# A minibinder against a DUF3846 domain-containing protein

The target was a DUF3846 domain-containing protein from Lachnospiraceae.

Target sequence: MNMILKDGTTIPIVDGSYTGAVVLICDTRQALIDTWAQLTPDNLTEVRITRDDDTPLNTLHGAVMDSMQVVTNPDGTLTVHFYLSETITGDVPTDAEYALAGKILLGEEV

Starting binder sequence: MTVEELLRRLQSANGEWARLLMKHVIFQMAEKFGLSEEEFFAMREELESMSDEEIKRFLEEIIKRYLENQ

All structures and changes in binding described here were predicted by computation, and none was measured.

## Trial 1: K32R and F33M

In binder helix 2, K32 formed a salt bridge with target E108, and F33 grazed target L106. As a result of K32R and F33M, predicted affinity was neither gained nor lost, so the starting design remained the template, the best design so far. R32 kept the salt bridge, and both new side chains rested against L106. Preserving charge at one position and hydrophobicity at the other probably left the interface much as it was.

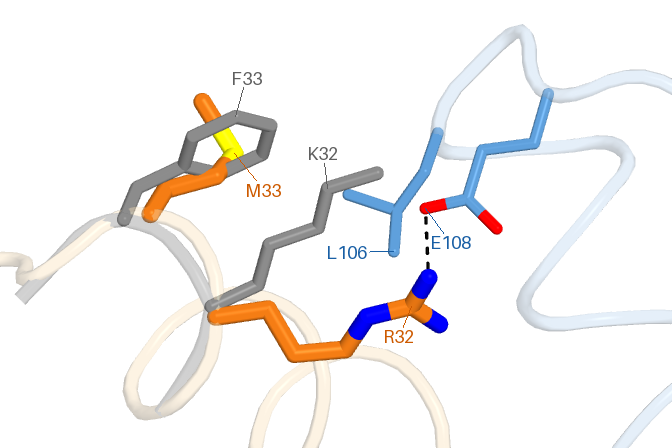
K32R and F33M beside target L106 and E108, with old side chains in gray, new ones in orange and target residues in blue. Each close-up shows one of several predicted models, with close polar atoms joined by dashes; some don't hold up in repeat predictions, and the text doesn't count them.

## Trial 2: F41I and R44E

In binder helix 3, F41 lay against target M1, S17 and L57, while R44 hydrogen-bonded to target N58. Weaker binding was computed for F41I with R44E, and the template stood. Both replacements only skimmed the target, and the bond to N58 disappeared. Losing the broad ring, the long hydrogen-bond donor or both could account for the decline.

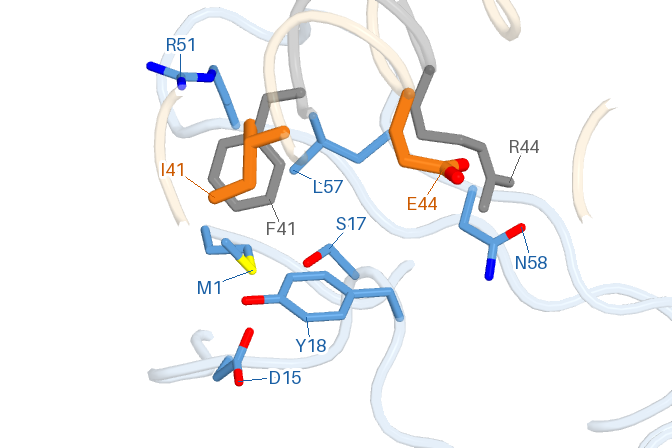
F41I and R44E near target M1, S17, L57 and N58.

## Trial 3: R44E and E48A

The binder was changed by R44E and E48A in helix 3, where R44 had bonded to target N58, and E48 had touched target P56 and N58 and hydrogen-bonded to T59. Predicted binding was impaired, and the pair was dropped. E44 merely brushed target L57, and A48 reached only P56. The lost hydrogen bonds were a plausible cause, although neither substitution was tested alone.

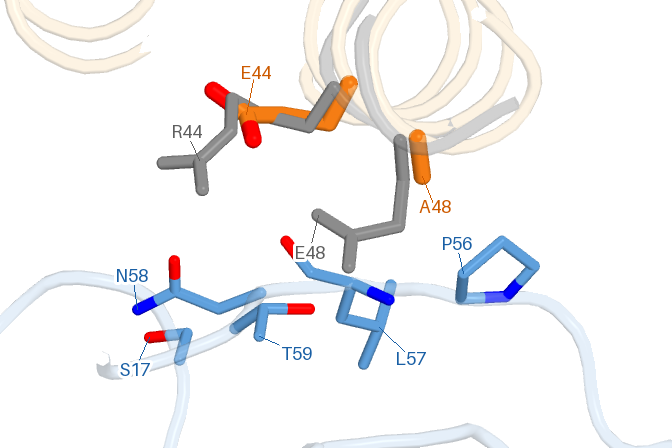
R44E and E48A near target P56, L57, N58 and T59.

## Trial 4: W17Y

W17, in binder helix 2, sat against target loop residues D91, V92 and P93 and helix residue E97. W17Y was predicted to make the binder tighter than the template and was carried forward. Tyrosine kept those contacts and added a hydrogen bond to E97, while binder R9 gained one to the backbone of target V92. The site apparently suited a smaller ring whose hydroxyl could reach the carboxylate.

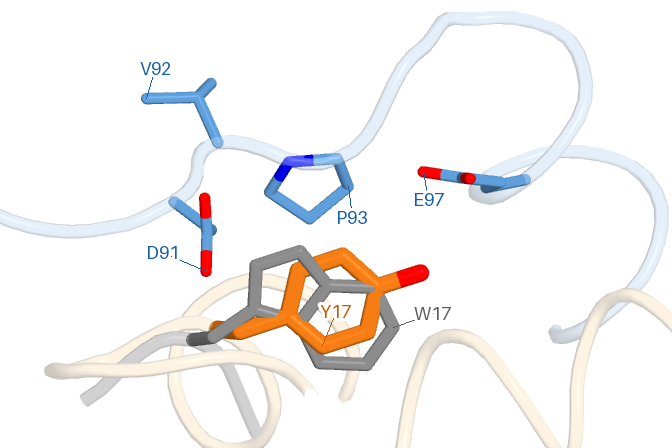
W17Y beside target D91, V92, P93 and E97.

## Trial 5: H24R and Y66F

H24 in binder helix 2 touched target Y98, and Y66 in helix 4 touched target I104 and V110. In the model, the H24R and Y66F variant engaged the target about as strongly as the template did, and it was not adopted. Both positions kept their partners, and R24 added a hydrogen bond to target Y18 without evident benefit. The hydroxyl of Y66 seemed dispensable beside nonpolar neighbors.

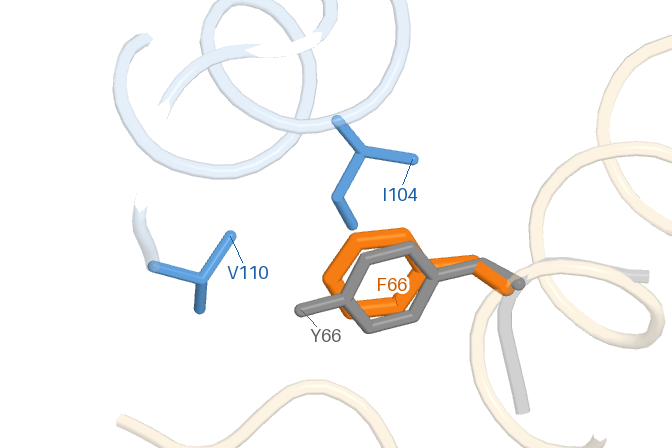
Y66F beside target I104 and V110.

## Trial 6: E37K and A42D

Neither E37 nor A42, in binder helix 3, had a lasting contact with the target. As a result of E37K and A42D, predicted affinity was gained, and both entered the template. K37 leaned on target Y18, while D42 and binder E45 formed salt bridges with target R51. Better charge matching was a likely reason, since position 37 also lay near the acidic target D15, but the two contributions could not be separated.

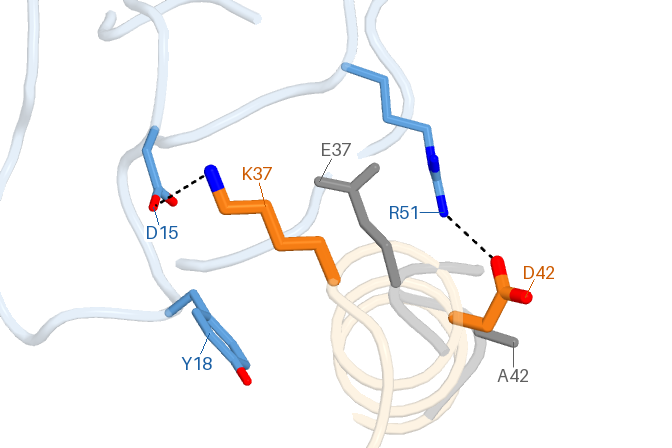
E37K and A42D near target D15, Y18 and R51.

## Trial 7: E16R and F41Y

E16 in binder helix 2 faced the like charge of target E86, and F41 in helix 3 contacted target M1, S17, Y18 and L57. Tighter binding was computed for E16R with F41Y, and the variant became the template. R16 formed a salt bridge with E86 and touched target H61. Y41 kept most of the ring's packing and hydrogen-bonded to target D15 and the backbone of G16, S17 and Y18. Relief of repulsion and anchoring of this target loop may each have helped.

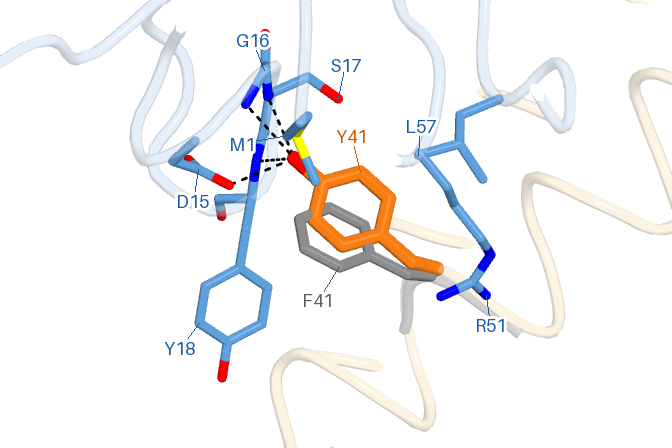
F41Y among target M1, D15, G16, S17, Y18 and L57.

## Trial 8: R16I

The binder was changed by R16I, which removed the arginine that had met target H61 and E86. No net effect on predicted binding followed, and R16 stayed. I16 settled against target I88, and binder L20 gained contacts with target V92 and Y98. Nonpolar packing may have replaced the salt bridge, or the bridge may have added little once the glutamate was gone.

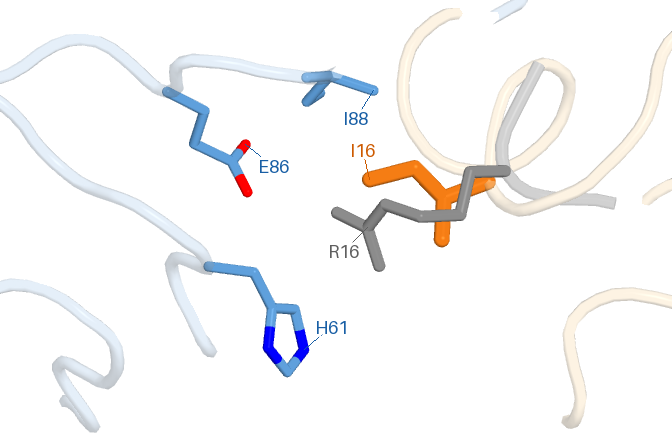
R16I near target H61, E86 and I88.

## Trial 9: E45A

E45, in binder helix 3, paired with target R51 and rested on target T55. E45A left the binder neither tighter nor looser in the prediction, and the template was unchanged. Alanine made only glancing contacts. The lost salt bridge was perhaps redundant, because binder D42 also offered R51 a negative charge.

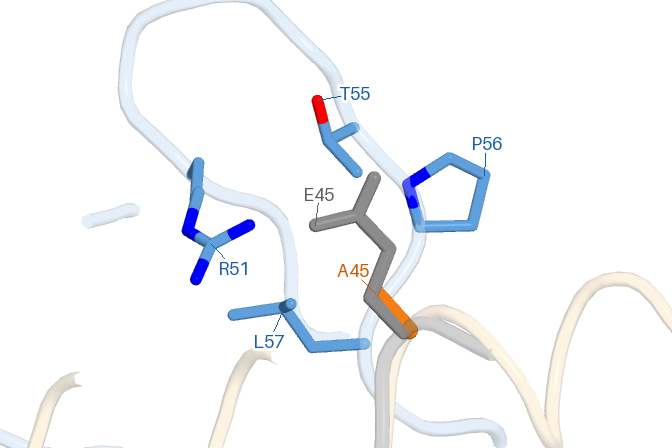
E45A near target R51, T55, P56 and L57.

## Trial 10: N14G, L21H, K32M and E48D

The backbone of binder loop residue N14 hydrogen-bonded to target D91. In the binder helices, L21 lay on target P93 and Y98, K32 paired with target E108, and E48 bonded to target T59. The variant carrying N14G, L21H, K32M and E48D was predicted to engage the target far less strongly than the template did, and was discarded. No reliable bound arrangement emerged, so contacts could not explain the result. A more flexible loop, a polar ring at a hydrophobic site, a lost charge and a shortened acid were all possible causes.

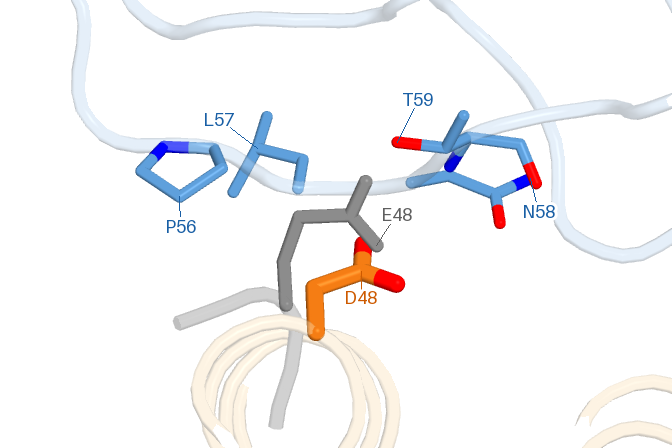
E48D with target P56, L57, N58 and T59.

## Trial 11: N14H and F40N

Binder N14 contacted target D91, and F40 in helix 3 lay against target S17 and Y18. As a result of N14H and F40N, much predicted affinity was lost, and neither was kept. H14 found no stable partner, N40 scarcely reached Y18, and binder M1 lost contact with target A96 and L100. A small amide was probably a poor substitute for the ring, though the loop substitution could have shared the blame.

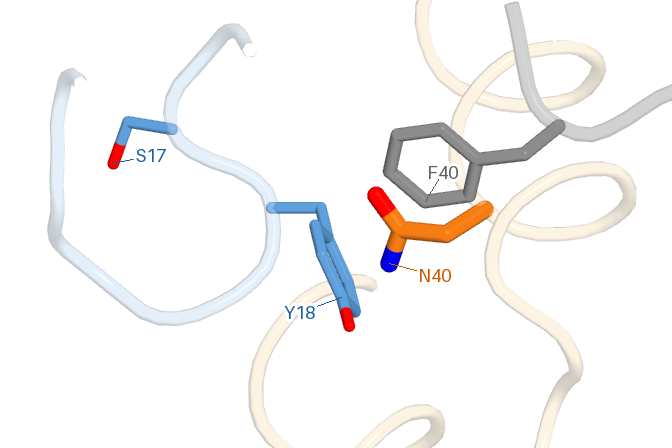
F40N beside target S17 and Y18.

## Trial 12: L21Y and H24Y

In binder helix 2, L21 and H24 both touched target Y98, and L21 also met target P93. Far weaker binding was computed for L21Y with H24Y, and the template stood. Y21 additionally reached target E97 and A101, and Y24 stayed on Y98, but binder A13 and N14 lost interactions with target D91. The bulkier rings may have wedged neighboring parts of the interface apart.

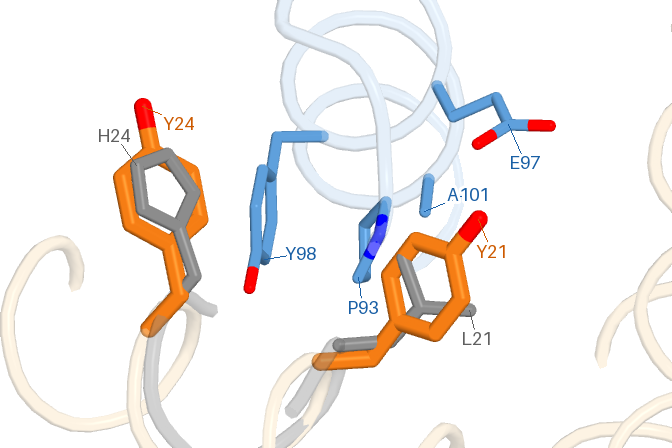
L21Y and H24Y beside target P93, E97, Y98 and A101.

## Trial 13: T2S, L21A, M29L and I63V

The binder was changed by T2S, L21A, M29L and I63V. Near its N-terminus, T2 had grazed target L100, as I63 in helix 4 had grazed target I104. In helix 2, L21 had covered target P93 and Y98, and M29 had touched target L106. Severe impairment of predicted binding followed, and the set was dropped.

A21 hardly reached its partners, whereas the other substituted positions kept their contacts. Binder N14 and Y17 also lost interactions with target D91. A gap at position 21 was the most plausible cause, although L21A was not tested alone.

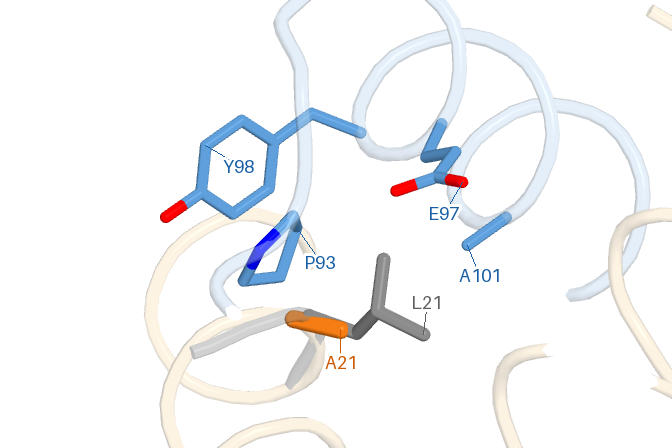
L21A beside target P93, E97, Y98 and A101.

## Trial 14: A13M, V25L, L35F and E38K

In the binder loops, A13 touched target D91 and the L35 backbone bonded to target Y18. V25 in helix 2 sat on target A101 and L105, while E38 in helix 3 had no regular partner. Together, A13M, V25L, L35F and E38K were predicted to make the binder looser than the template and were not retained.

The new residues kept the same partners, so their contacts did not explain the decline. Added bulk may have shifted the fit, since binder R9 and N14 lost their hydrogen bonds to target V92 and D91.

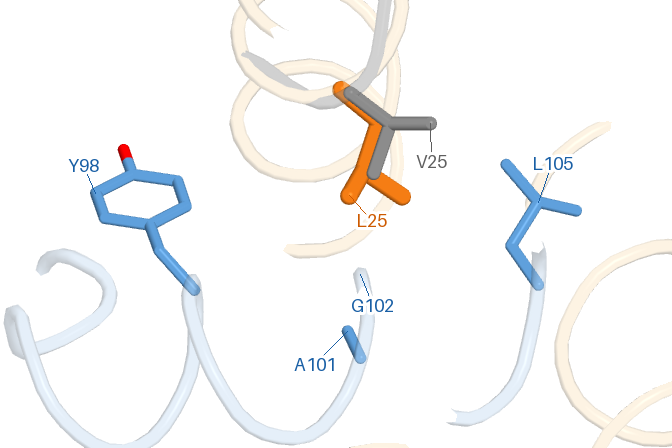
V25L near target Y98, A101, G102 and L105.

## Trial 15: H24R, M29K, F40Y and Y66F

In binder helix 2, H24 touched target Y98 and M29 touched target L106. F40 in helix 3 lay on target S17 and Y18, and Y66 in helix 4 on target I104 and V110. The variant with H24R, M29K, F40Y and Y66F engaged the target more strongly in the model than the template did, and replaced it.

All four positions kept their packing, and Y40 added a hydrogen bond to S17. H24R and Y66F had together been neutral on an earlier template, which pointed toward F40Y or M29K. The new bond made F40Y the likelier contributor, without proving it.

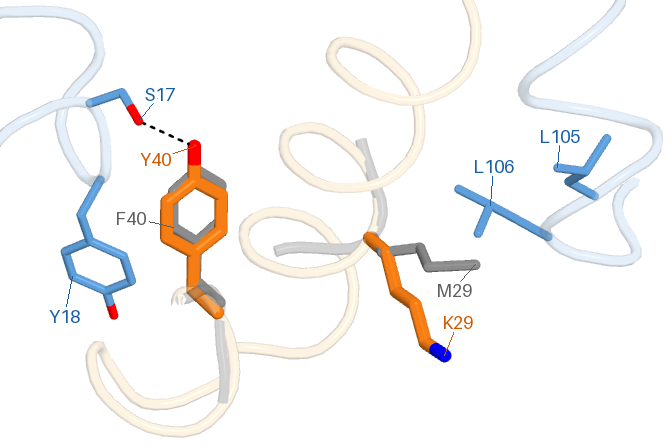
F40Y and M29K with target S17, Y18, L105 and L106.

## Trial 16: Y17E and R44P

Binder Y17 lay along target D91, V92 and P93 and bonded to E97, while binder R44 bonded to target N58. As a result of Y17E and R44P, predicted affinity fell steeply, and the template was kept. The variant could not be placed on the target with confidence, leaving only general chemistry as a guide. Glutamate would have brought negative charge near D91 and E97, and proline could have distorted helix 3.

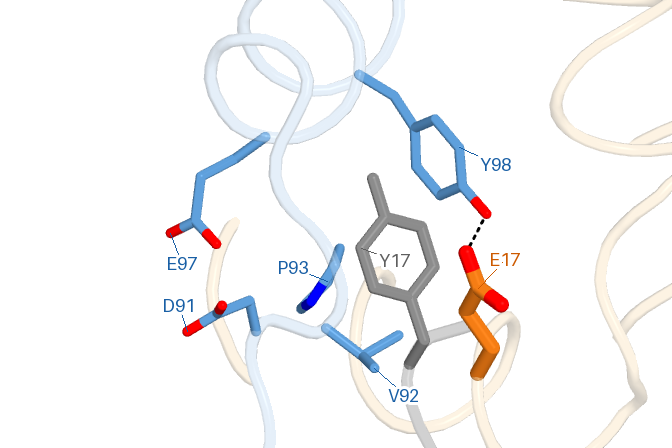
Y17E with target D91, V92, P93, E97 and Y98.

## Trial 17: Y40M

Y40, in binder helix 3, rested against target S17 and Y18 and hydrogen-bonded to S17. Much weaker binding was computed for Y40M, and tyrosine stayed. Methionine touched only Y18. Binder F27 lost contact with target G20, and binder L35 and K37 lost hydrogen bonds to target Y18 and V14. An aromatic ring here apparently helped seat this whole stretch of the target, consistent with the earlier variant containing F40N.

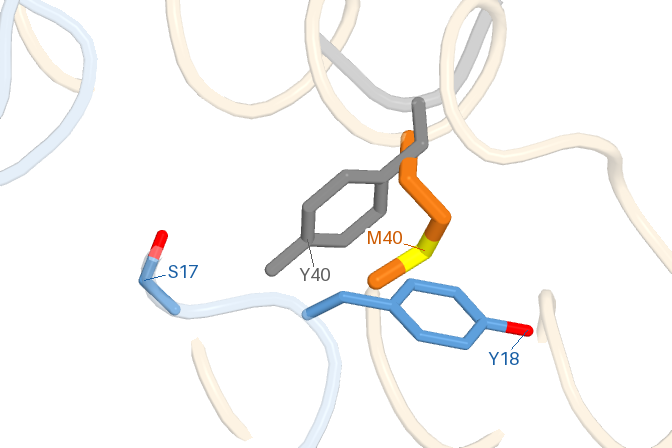
Y40M beside target S17 and Y18.

## Trial 18: E48Y

The binder was changed by E48Y in helix 3, where glutamate had lain along target P56, L57 and N58 and bonded to both the side chain and backbone of T59. A large impairment of predicted binding followed, and E48 was retained. Y48 kept the packing and the backbone bond and added a bond to N58, but lost the one to the T59 side chain. Binder K23 also lost its bond to the T59 backbone, and binder F27 parted from target T19 and G20. The neutral, bulky ring probably disrupted a polar network fitted to glutamate.

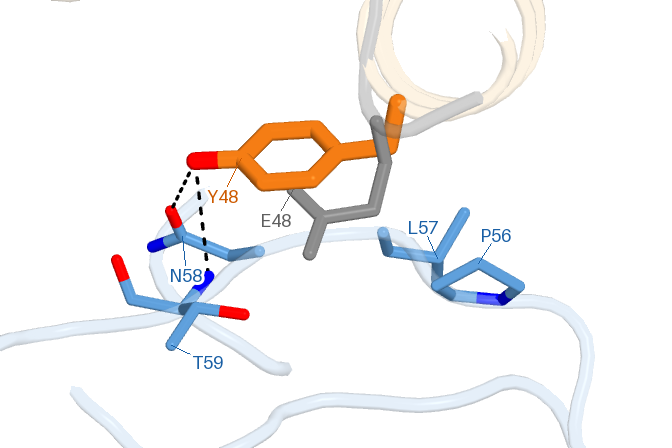
E48Y beside target P56, L57, N58 and T59.

## The final design and what the target favored

The best design overall came from trial 15. It carried E16R, W17Y, H24R, M29K, E37K, F40Y, F41Y, A42D and Y66F, had a confidently modelled interface, and was predicted to bind far better than the starting design.

Final binder sequence: MTVEELLRRLQSANGRYARLLMKRVIFQKAEKFGLSKEEYYDMREELESMSDEEIKRFLEEIIKRFLENQ

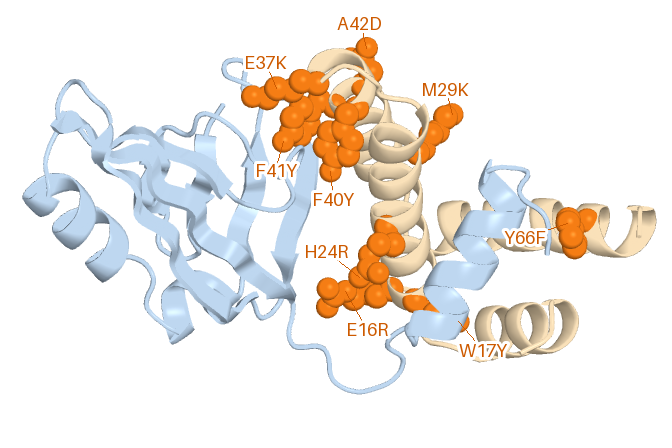
The final complex, with the target in pale blue, the binder in pale orange and side chains that differ from the start as orange spheres.

The predictions favored tyrosine at binder positions 17, 40 and 41, where a ring could lie against a target loop while its hydroxyl found a polar partner. Single substitutions supported this at 17 and 40, whereas Y41 arrived as part of a pair. Along the target helix and the adjoining P93, the models placed nonpolar binder residues, including V3, L6, L21, V25, L59 and I62. Leucine appeared to be the best fit of those tried at 21, although its replacements always came with other substitutions.

At target N58 and T59, the predictions favored keeping the hydrogen bonds from binder K23, R44 and especially E48. They also favored the combination of lysine at 37, near target D15, and aspartate at 42, near target R51. The salt bridges from binder positions 16 and 45 were each replaceable.

The predictions argued against a nonaromatic residue at binder position 40 and a bulky ring at 48. Less directly, they disfavored a much smaller, larger or more polar residue at 21, an acid at 17 or 44, proline within helix 3, and changes that loosened the binder loop at 13 and 14 from target D91.